A tryptophan on one of the target's helices is the most distinctive residue of this site, which also takes in a nearby tyrosine, several arginines and some serine- and glutamate-bearing loops. The target is SufE, an Fe-S metabolism protein from Shewanella, and the binder is a 93-residue helical minibinder. All the complexes here are computer models, and every binding outcome is a prediction drawn from them.

Target sequence: MNSAPPQTKLNDSDFQEFLQLQQHQAESIAQATNWQDKYRQLMQLSKQMTKFAPSLQHDDALVQGCESKAWVYHRKLGNKHYFIADSEARIVKGLIALLLLACQGKTTEELQRFDARDHFHYLGLEGQLSPSRANGLYALVNTIQAAAAC

Starting binder: GDAFIEEAAALVRQLRQIYKNPELRREVQALRRALERLERSGGRDRADQEEFIRRLAAFQRLVRRIVTEPWLRDMAEDNTEQVRRNRRRMQRQ

The two are predicted to dock like this:
């Protein structure tokens, strides 16, 4: 599993307060009428995501199957799941932001019912990503859902 | 082979949709011609892959020179690095 040092240095509040984004930002991407505007907003979301310190860029937290490096840490607090994540690729950070807007603070049952393909279709992003970006997105989804099942 | 072509084709489509400046659009046309060479060779010719990457890097440098919007400059940089990583990964196979 993930290495103990990074998680033992993280407080519960680091997970609960990680996502500083609002649901209307995902809605704005869904409502954008062309790929240029959606891509611009994804890049803007990536700038709003907290950057991991080098100590959190640990290989044990790497998402398997993602072309660009991405790291995910998970903590269950009560009956709800929280994640922190980052990536070396800006567009992947924007996709992480959208994923966490849908998944943060959810119960196990809610996460297992999450239909990522349908959600990203609603956002107008399905089919717009290059193959490597699409594969990375679903690797992130699989990682989140697998963590919640434990 | 086919994975490099698929990634390159998706990238060229995105660049045509996003970068509207006429000088940049001429460079996108040069990229499209390099993609056509890759498609004809089935992506197996390393010289064709290297030419596509060189044209993409030239496009990225032109973006840095004439585009002031940060997100567009960042996108061009990220796209160049993505294609380089993909080629390196396929070479390790």

The binder meets the target through helices 1 and 4. Replacements are always in the binder, and each candidate is built on and compared with the current lead, initially the starting design.

## Candidate 1: E6I/I18V/N79G

In helix 1, Glu6 grazes the target's Pro131, and Ile18 lies against its Trp35, Gln36 and Tyr39. Asn79, in helix 4, brushes that same tyrosine. Predicted affinity decreases. Ile6 settles against Pro131, but Val18 keeps only Gln36 and Gly79 loses touch with the target. Reduced aromatic contact or a helix loosened by glycine could be responsible.

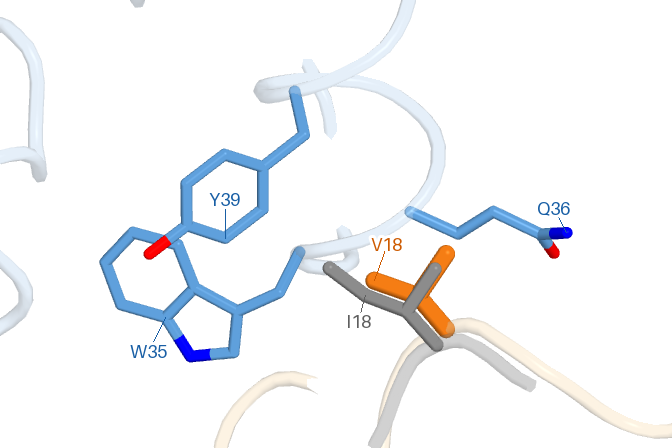
I18V beside the target's Trp35, Gln36 and Tyr39, with the old side chain gray, the new one orange and target residues blue. Each close-up shows one of several predicted models, with close polar atoms joined by dashes; the text goes by what most predictions agree on, which may be fewer bonds.

## Candidate 2: E7P/Q14N/N86D

Glu7 hydrogen-bonds to the target's Ser130 and Ser132, Gln14 bonds to its Gln128 backbone, and Asn86 skims its Glu67 and Ser132. Predicted affinity decreases sharply, and the model cannot place the binder reliably. Proline is one suspect, since it disrupts helices and cannot make glutamate's hydrogen bonds, but the other replacements may contribute.

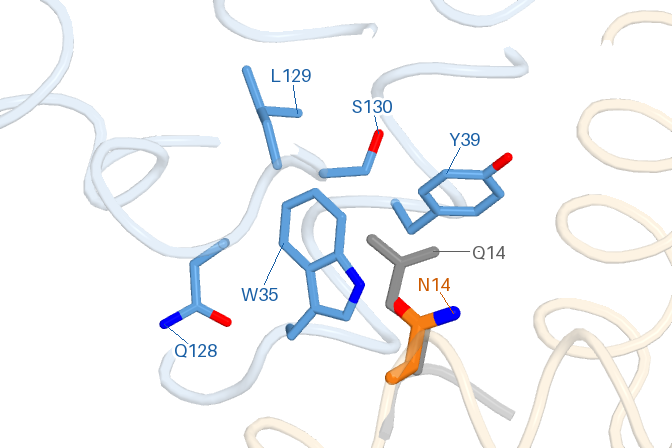
Q14N with the target's Trp35, Tyr39 and Gln128 to Ser130.

## Candidate 3: Q17R/M75F

Gln17, in helix 1, lightly touches the target's Trp35, Gln36 and Gln128, while Met75, in helix 4, rests on its Tyr39. The pair is predicted to diminish binding greatly. No dependable complex emerges, so there are no contacts to show whether either larger side chain is at fault.

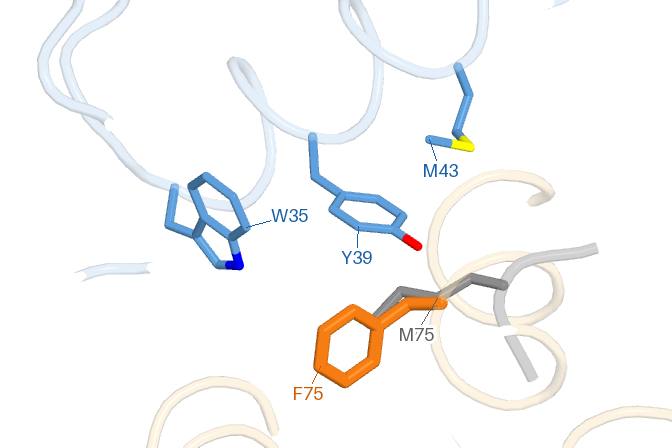
M75F with the target's Trp35, Tyr39 and Met43.

## Candidate 4: E7D/Q14V

These replacements alter the helix 1 residues that hydrogen-bond to the target's Ser130, Ser132 and Gln128. Predicted affinity decreases steeply, leaving the binder's placement uncertain. Aspartate has less reach than glutamate and valine has no side-chain hydrogen bonding, so both polar attachments may suffer.

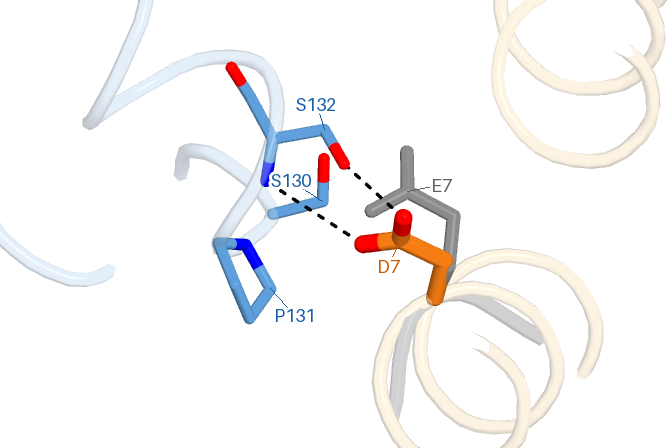
E7D with the target's Ser130, Pro131 and Ser132.

## Candidate 5: W71F/D74E

In helix 4, Trp71 spreads across the target's Gln36, Tyr39, Arg40 and Met43, and Asp74 forms a salt bridge with its Arg90. This candidate is predicted to diminish binding severely, and it has no trustworthy docked arrangement. Although both replacements are conservative, a smaller ring may cover too little surface, or a longer acid may fit poorly.

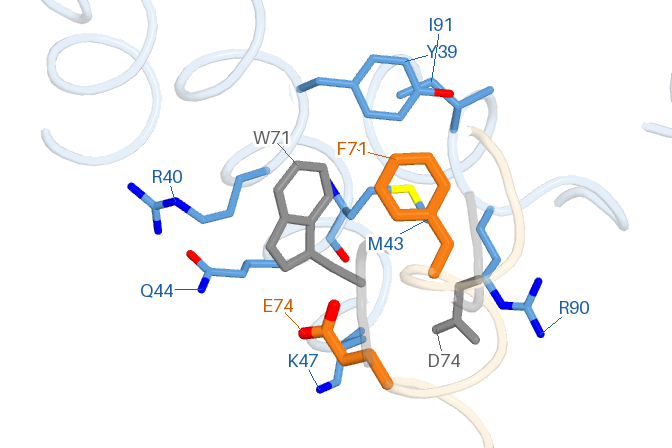
W71F/D74E laid onto the earlier design's pose, near target residues including Tyr39, Arg40, Met43 and Arg90.

## Candidate 6: A10S/D74M/E77Q

Ala10, in helix 1, sits against the target's Ser130, while Asp74 and Glu77 both pair with its Arg90. A large decrease in predicted affinity follows, without a convincing model of the complex. Removing both negative charges beside the arginine is a plausible cause.

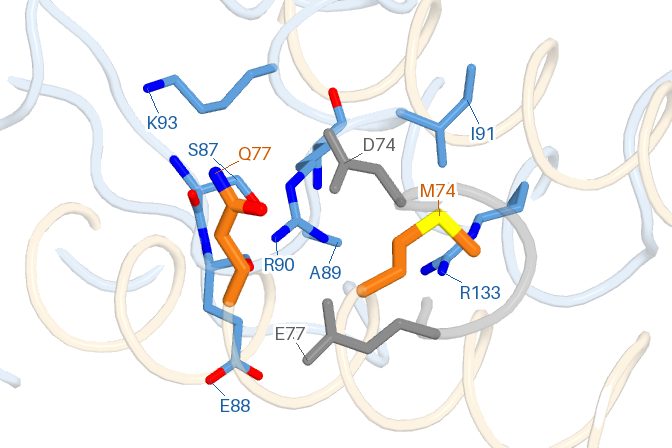
D74M/E77Q laid onto the earlier design's pose, near target residues including Glu88, Arg90, Ile91 and Arg133.

## Candidate 7: A10S

Here the only replacement is at Ala10, the small residue against the target's Ser130. It is predicted to boost binding, and this candidate becomes the current lead. Ser10 keeps the same contact. A hydroxyl may suit these polar surroundings, although no new hydrogen bond appears. The result also points to the lost acids as the likelier problem in candidate 6.

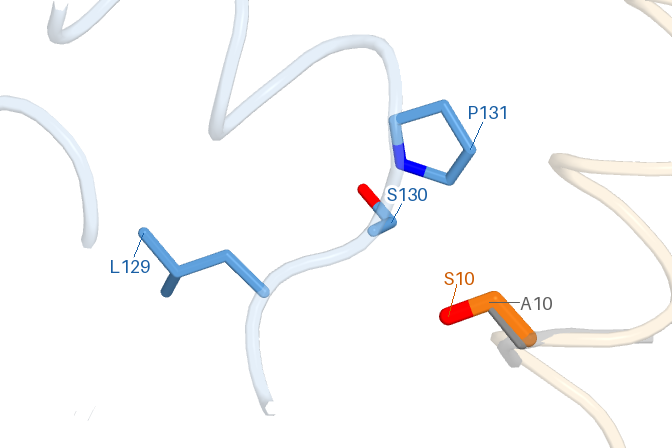
A10S with the target's Leu129, Ser130 and Pro131.

## Candidate 8: N21E/L62A

Neither Asn21, in a loop, nor Leu62, in helix 3, touches the target consistently. Predicted affinity increases, and both replacements join A10S in the current lead. The new residues also stay clear of the target, but the binder's Gln14 gains packing and a hydrogen bond with Tyr39, and its Gln17 settles against Trp35. Helix 1 may be seated differently, an indirect effect that cannot be assigned to either replacement.

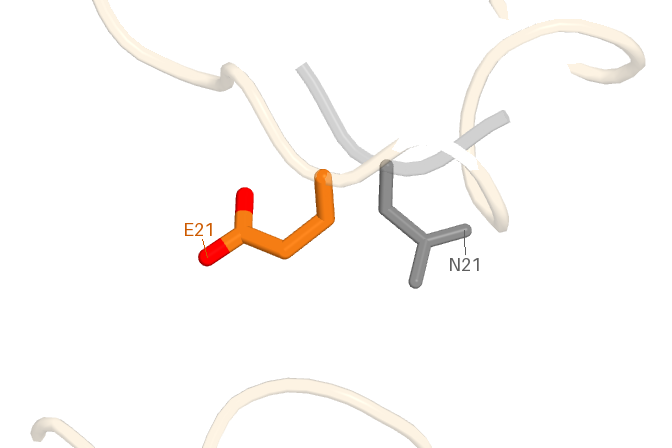
N21E, with no target residue close enough to draw.

## Candidate 9: Q17R/I18L/M75F

In the current lead, Gln17 touches the target's Trp35, Ile18 contacts its Gln36 and Tyr39, and Met75 lies among its Tyr39, Met43 and Ile91. The combination is predicted to diminish binding. Arg17 adds a hydrogen bond to Gln128 and Phe75 keeps the methionine's partners, but Leu18 lacks the earlier backbone hydrogen bond to Gln36. The binder's Gln14 also loses packing with Tyr39, and its Arg85 with Ser68. These small shifts identify no single cause.

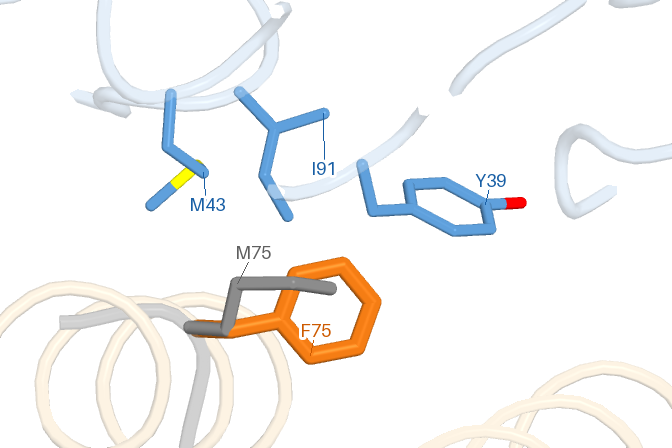
M75F with the target's Tyr39, Met43 and Ile91.

## Candidate 10: Q17R

This isolates the replacement of Gln17, which leans on the target's Trp35. Predicted affinity is essentially unchanged, and the current lead stays. Arg17 keeps the tryptophan contact and hydrogen-bonds to the target's Gln128, while the binder's Ile18 loses packing with Gln36. The gain and loss may cancel, and arginine alone does not seem to account for candidate 9.

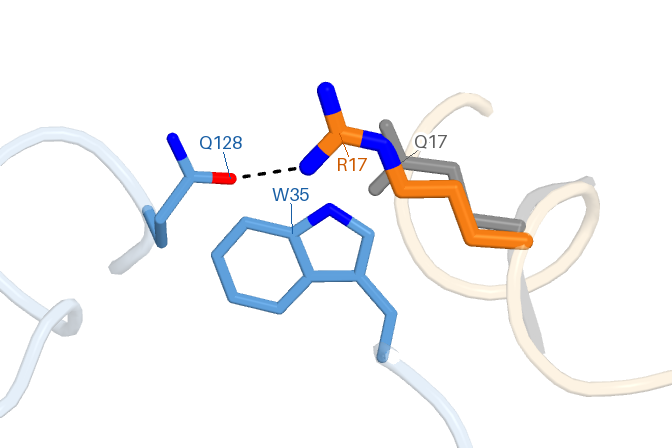
Q17R with the target's Trp35 and Gln128.

## Candidate 11: L31F

Leu31 lies in helix 2, without any lasting contact with the target. Replacing it is predicted to diminish binding. Phe31 makes no contact either, yet the binder loses the Gln14 hydrogen bond to Tyr39, the Gln17 contact with Trp35 and the Met75 contact with Met43. The bulkier ring may be nudging the binding helices out of position.

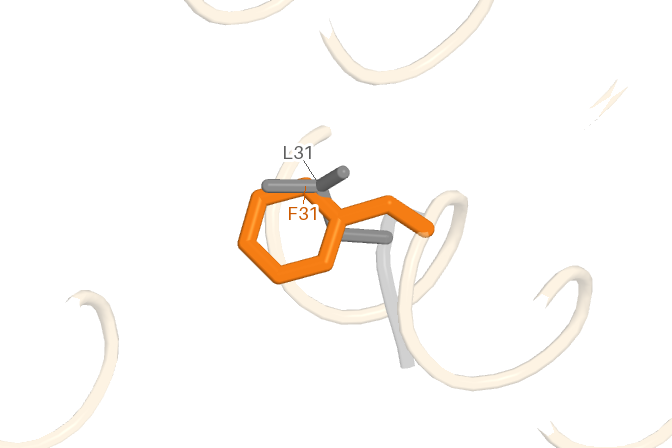
L31F, with no target residue near enough to show.

## Candidate 12: Q17R/N86L

Gln17 rests on the target's Trp35, and Asn86, in helix 4, now touches and hydrogen-bonds to its Glu67. Predicted affinity holds about level, so neither replacement is kept. Arg17 again reaches Gln128. Leu86 stays against Glu67 without the hydrogen bonds, and the binder's Asn79 loses its bond to Arg133. Those bonds appear dispensable here, perhaps offset by the binder's Gln82 moving against Glu67.

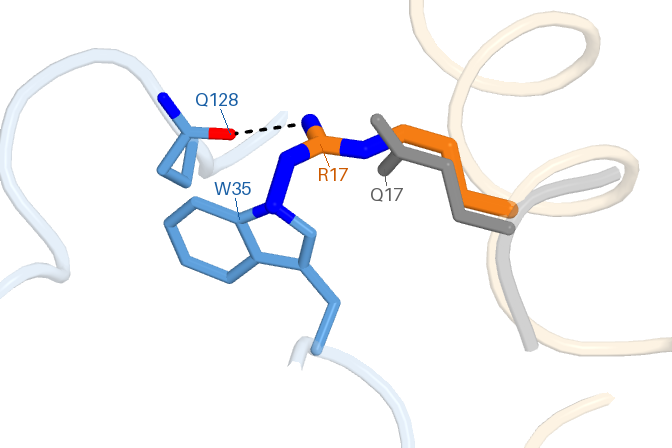
Q17R alongside the target's Trp35 and Gln128.

## Candidate 13: Q17R/L24Q/Q91M

Of these binder residues, only Gln17 meets the target, at Trp35; Leu24 in helix 2 and Gln91 in helix 4 stay clear. Predicted affinity decreases. Arg17 makes its usual contacts, but the binder's Gln14 and Asn79 lose hydrogen bonds to Tyr39 and Arg133, and its Ile18 loses packing with Gln36. Since Q17R alone is neutral, the other replacements are likelier causes, perhaps because glutamine at 24 unsettles the binder's own packing.

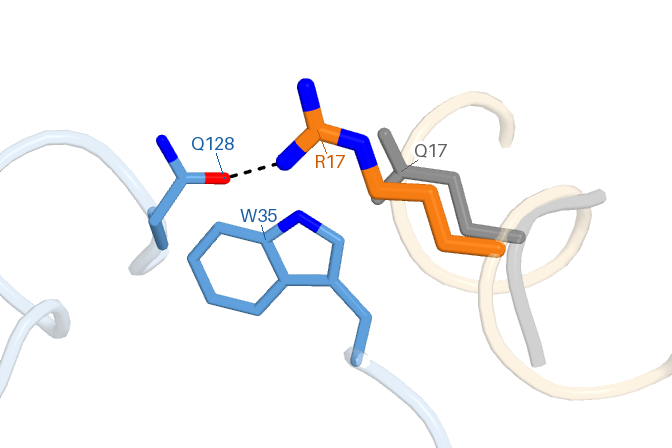
Q17R shown with Trp35 and Gln128 of the target.

## Candidate 14: I18L/D48E/M75F

Ile18 contacts the target's Gln36 and Tyr39, Met75 touches its Tyr39, Met43 and Ile91, and Asp48 sits outside the interface in helix 3. Together the replacements are predicted to boost binding, and all enter the current lead.

Leu18 now lies against Trp35 and Gln36, and Phe75 against Tyr39 and Ile91, while Glu48 remains out of contact. The binder's Gln14 trades Tyr39 for the Gln128 backbone, its Gln17 hydrogen-bonds to Trp35, and its Asp74 gains a salt bridge with Lys47. Leucine and phenylalanine suit this largely hydrophobic patch, but candidate 9 had both as well. Their value therefore seems to depend on having Gln17, Glu48 or both.

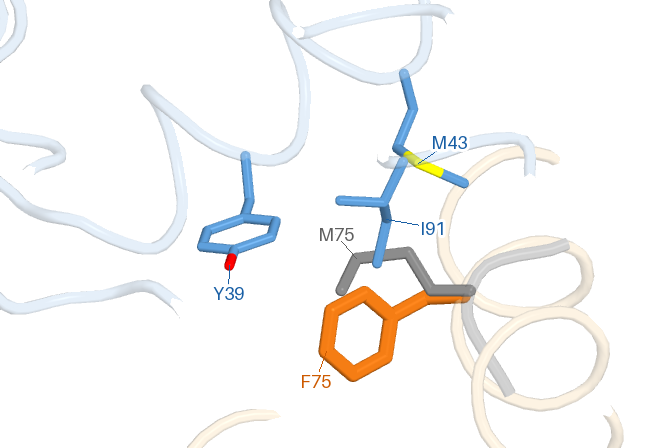
M75F beside the target's Tyr39, Met43 and Ile91.

## Candidate 15: E6L/L18F/R89K

Glu6 skims the target's Pro131, Leu18 touches its Trp35 and Gln36, and the binder's Arg89 forms a salt bridge with its Glu67. Predicted affinity decreases markedly. Leu6 is still only marginally in contact, Lys89 keeps the bridge, and Phe18 extends to Tyr39. The binder's Gln14 swaps its Gln128 hydrogen bond for one to Trp35, while its Gln17 loses the bond to that tryptophan. The larger ring may be displacing these glutamines, though its effect is not isolated.

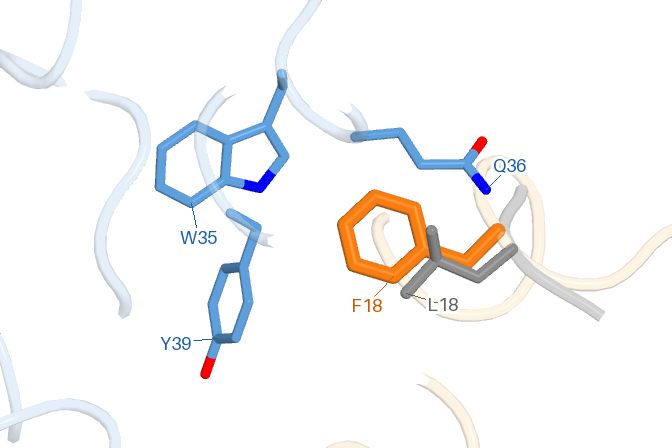
L18F with the target's Trp35, Gln36 and Tyr39.

## Candidate 16: E7D/Q17E/R89K

Glu7 hydrogen-bonds to the target's Ser130 and Ser132, Gln17 bonds to its Trp35, and Arg89 pairs with its Glu67. This set is predicted to diminish binding. Glu17 and Lys89 preserve their predecessors' contacts, but Asp7 reaches only Ser132. Elsewhere, the binder's Phe75 leaves Ile91 and its Asn79 loses the Arg133 bond. An acid too short to span both serines would fit this result and candidate 4, although neither tests it alone.

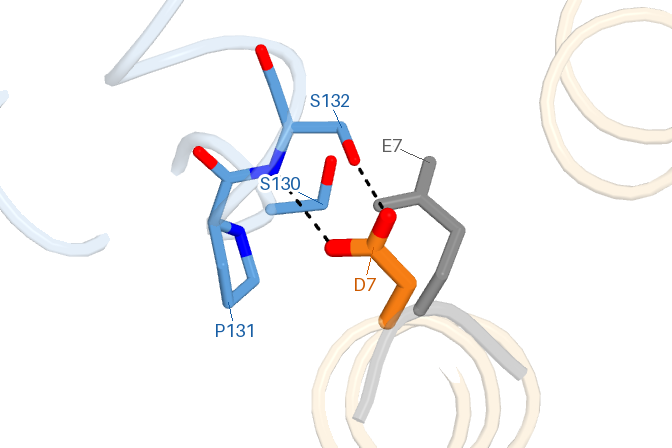
E7D beside the target's Ser130, Pro131 and Ser132.

## Candidate 17: Q14R

Gln14 lies against the target's Trp35 and hydrogen-bonds to its Gln128 backbone. With this single replacement, predicted affinity decreases sharply. Arg14 retains both interactions and adds further contact with Gln128, so the contacts do not explain the drop well. The position may tolerate added length or positive charge poorly.

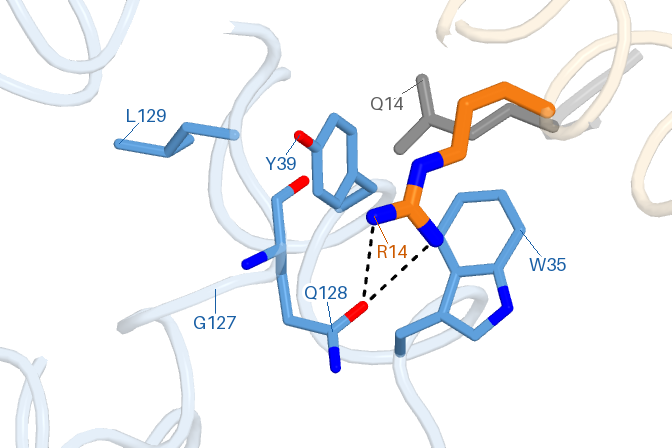
Q14R with the target's Trp35, Tyr39 and Gly127 to Leu129.

## Candidate 18: Q14R/E77R

Gln14 sits between the target's Trp35 and Gln128, and Glu77 forms a salt bridge with its Arg90. The pair is predicted to diminish binding substantially. Arg14 extends to Leu129, while Arg77 places a positive charge next to Arg90. The binder's Asp78 gains a salt bridge to that arginine but loses its hydrogen bonds to the Arg90 and Ile91 backbone. Repulsion probably hurts, although Q14R causes a large predicted loss by itself.

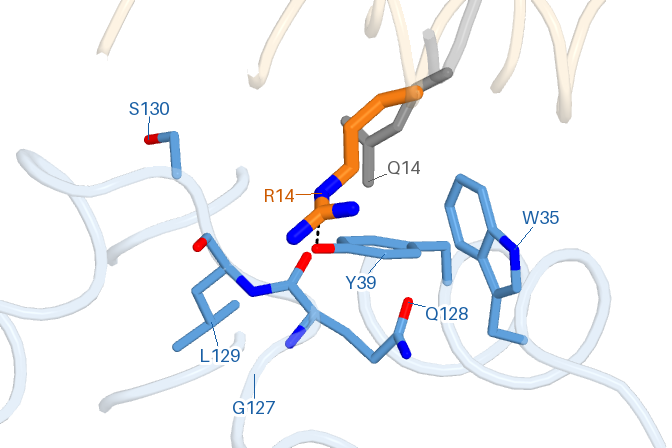
Q14R with the target's Trp35, Tyr39 and Gly127 to Ser130.

## What the target wants

The best design overall is candidate 14, which carries A10S/I18L/N21E/D48E/L62A/M75F. Its predicted affinity is far above that of the starting binder, and its interface is modeled with confidence.

Final binder: GDAFIEEAASLVRQLRQLYKEPELRREVQALRRALERLERSGGRDRAEQEEFIRRLAAFQRAVRRIVTEPWLRDFAEDNTEQVRRNRRRMQRQ

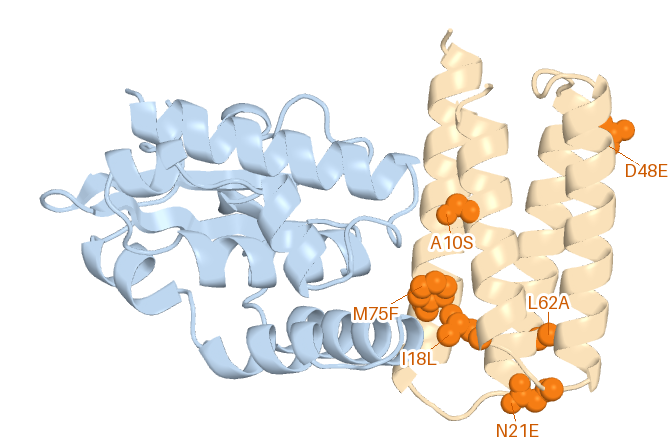
The final complex, with the target pale blue, the binder pale orange and side chains that differ from the start as orange spheres.

Along helix 1, the predictions favor polar residues of the right length: Glu7 spanning the target's Ser130 and Ser132, a small Ser10 against Ser130, and Gln14 between Trp35 and the Gln128 backbone. The binder's Gln17 and Leu18 complete the contact with Trp35. Of these, serine at 10 and glutamine over arginine at 14 have support from single replacements.

Along helix 4, the favored design covers the target's Tyr39, Arg40, Met43 and Ile91 with the aromatic pair Trp71 and Phe75, though phenylalanine fares well only in one combination. The binder's acids Asp74, Glu77 and Asp78 meet the target's Lys47, Arg90 and Arg133, respectively, with Asn79 and Gln82 also hydrogen-bonding to Arg133. Farther along, the charges reverse, and the binder's Arg85 and Arg89 pair with the target's Glu88 and Glu67.

The predictions argue most directly against arginine at binder position 14 and phenylalanine at 31. Evidence from combined replacements also cautions against shortening Glu7, shrinking Trp71, putting an aromatic ring at 18 or removing the acids near the target's Arg90. Extra contacts do not reliably raise predicted affinity, and residues that never touch the target can shift it in either direction.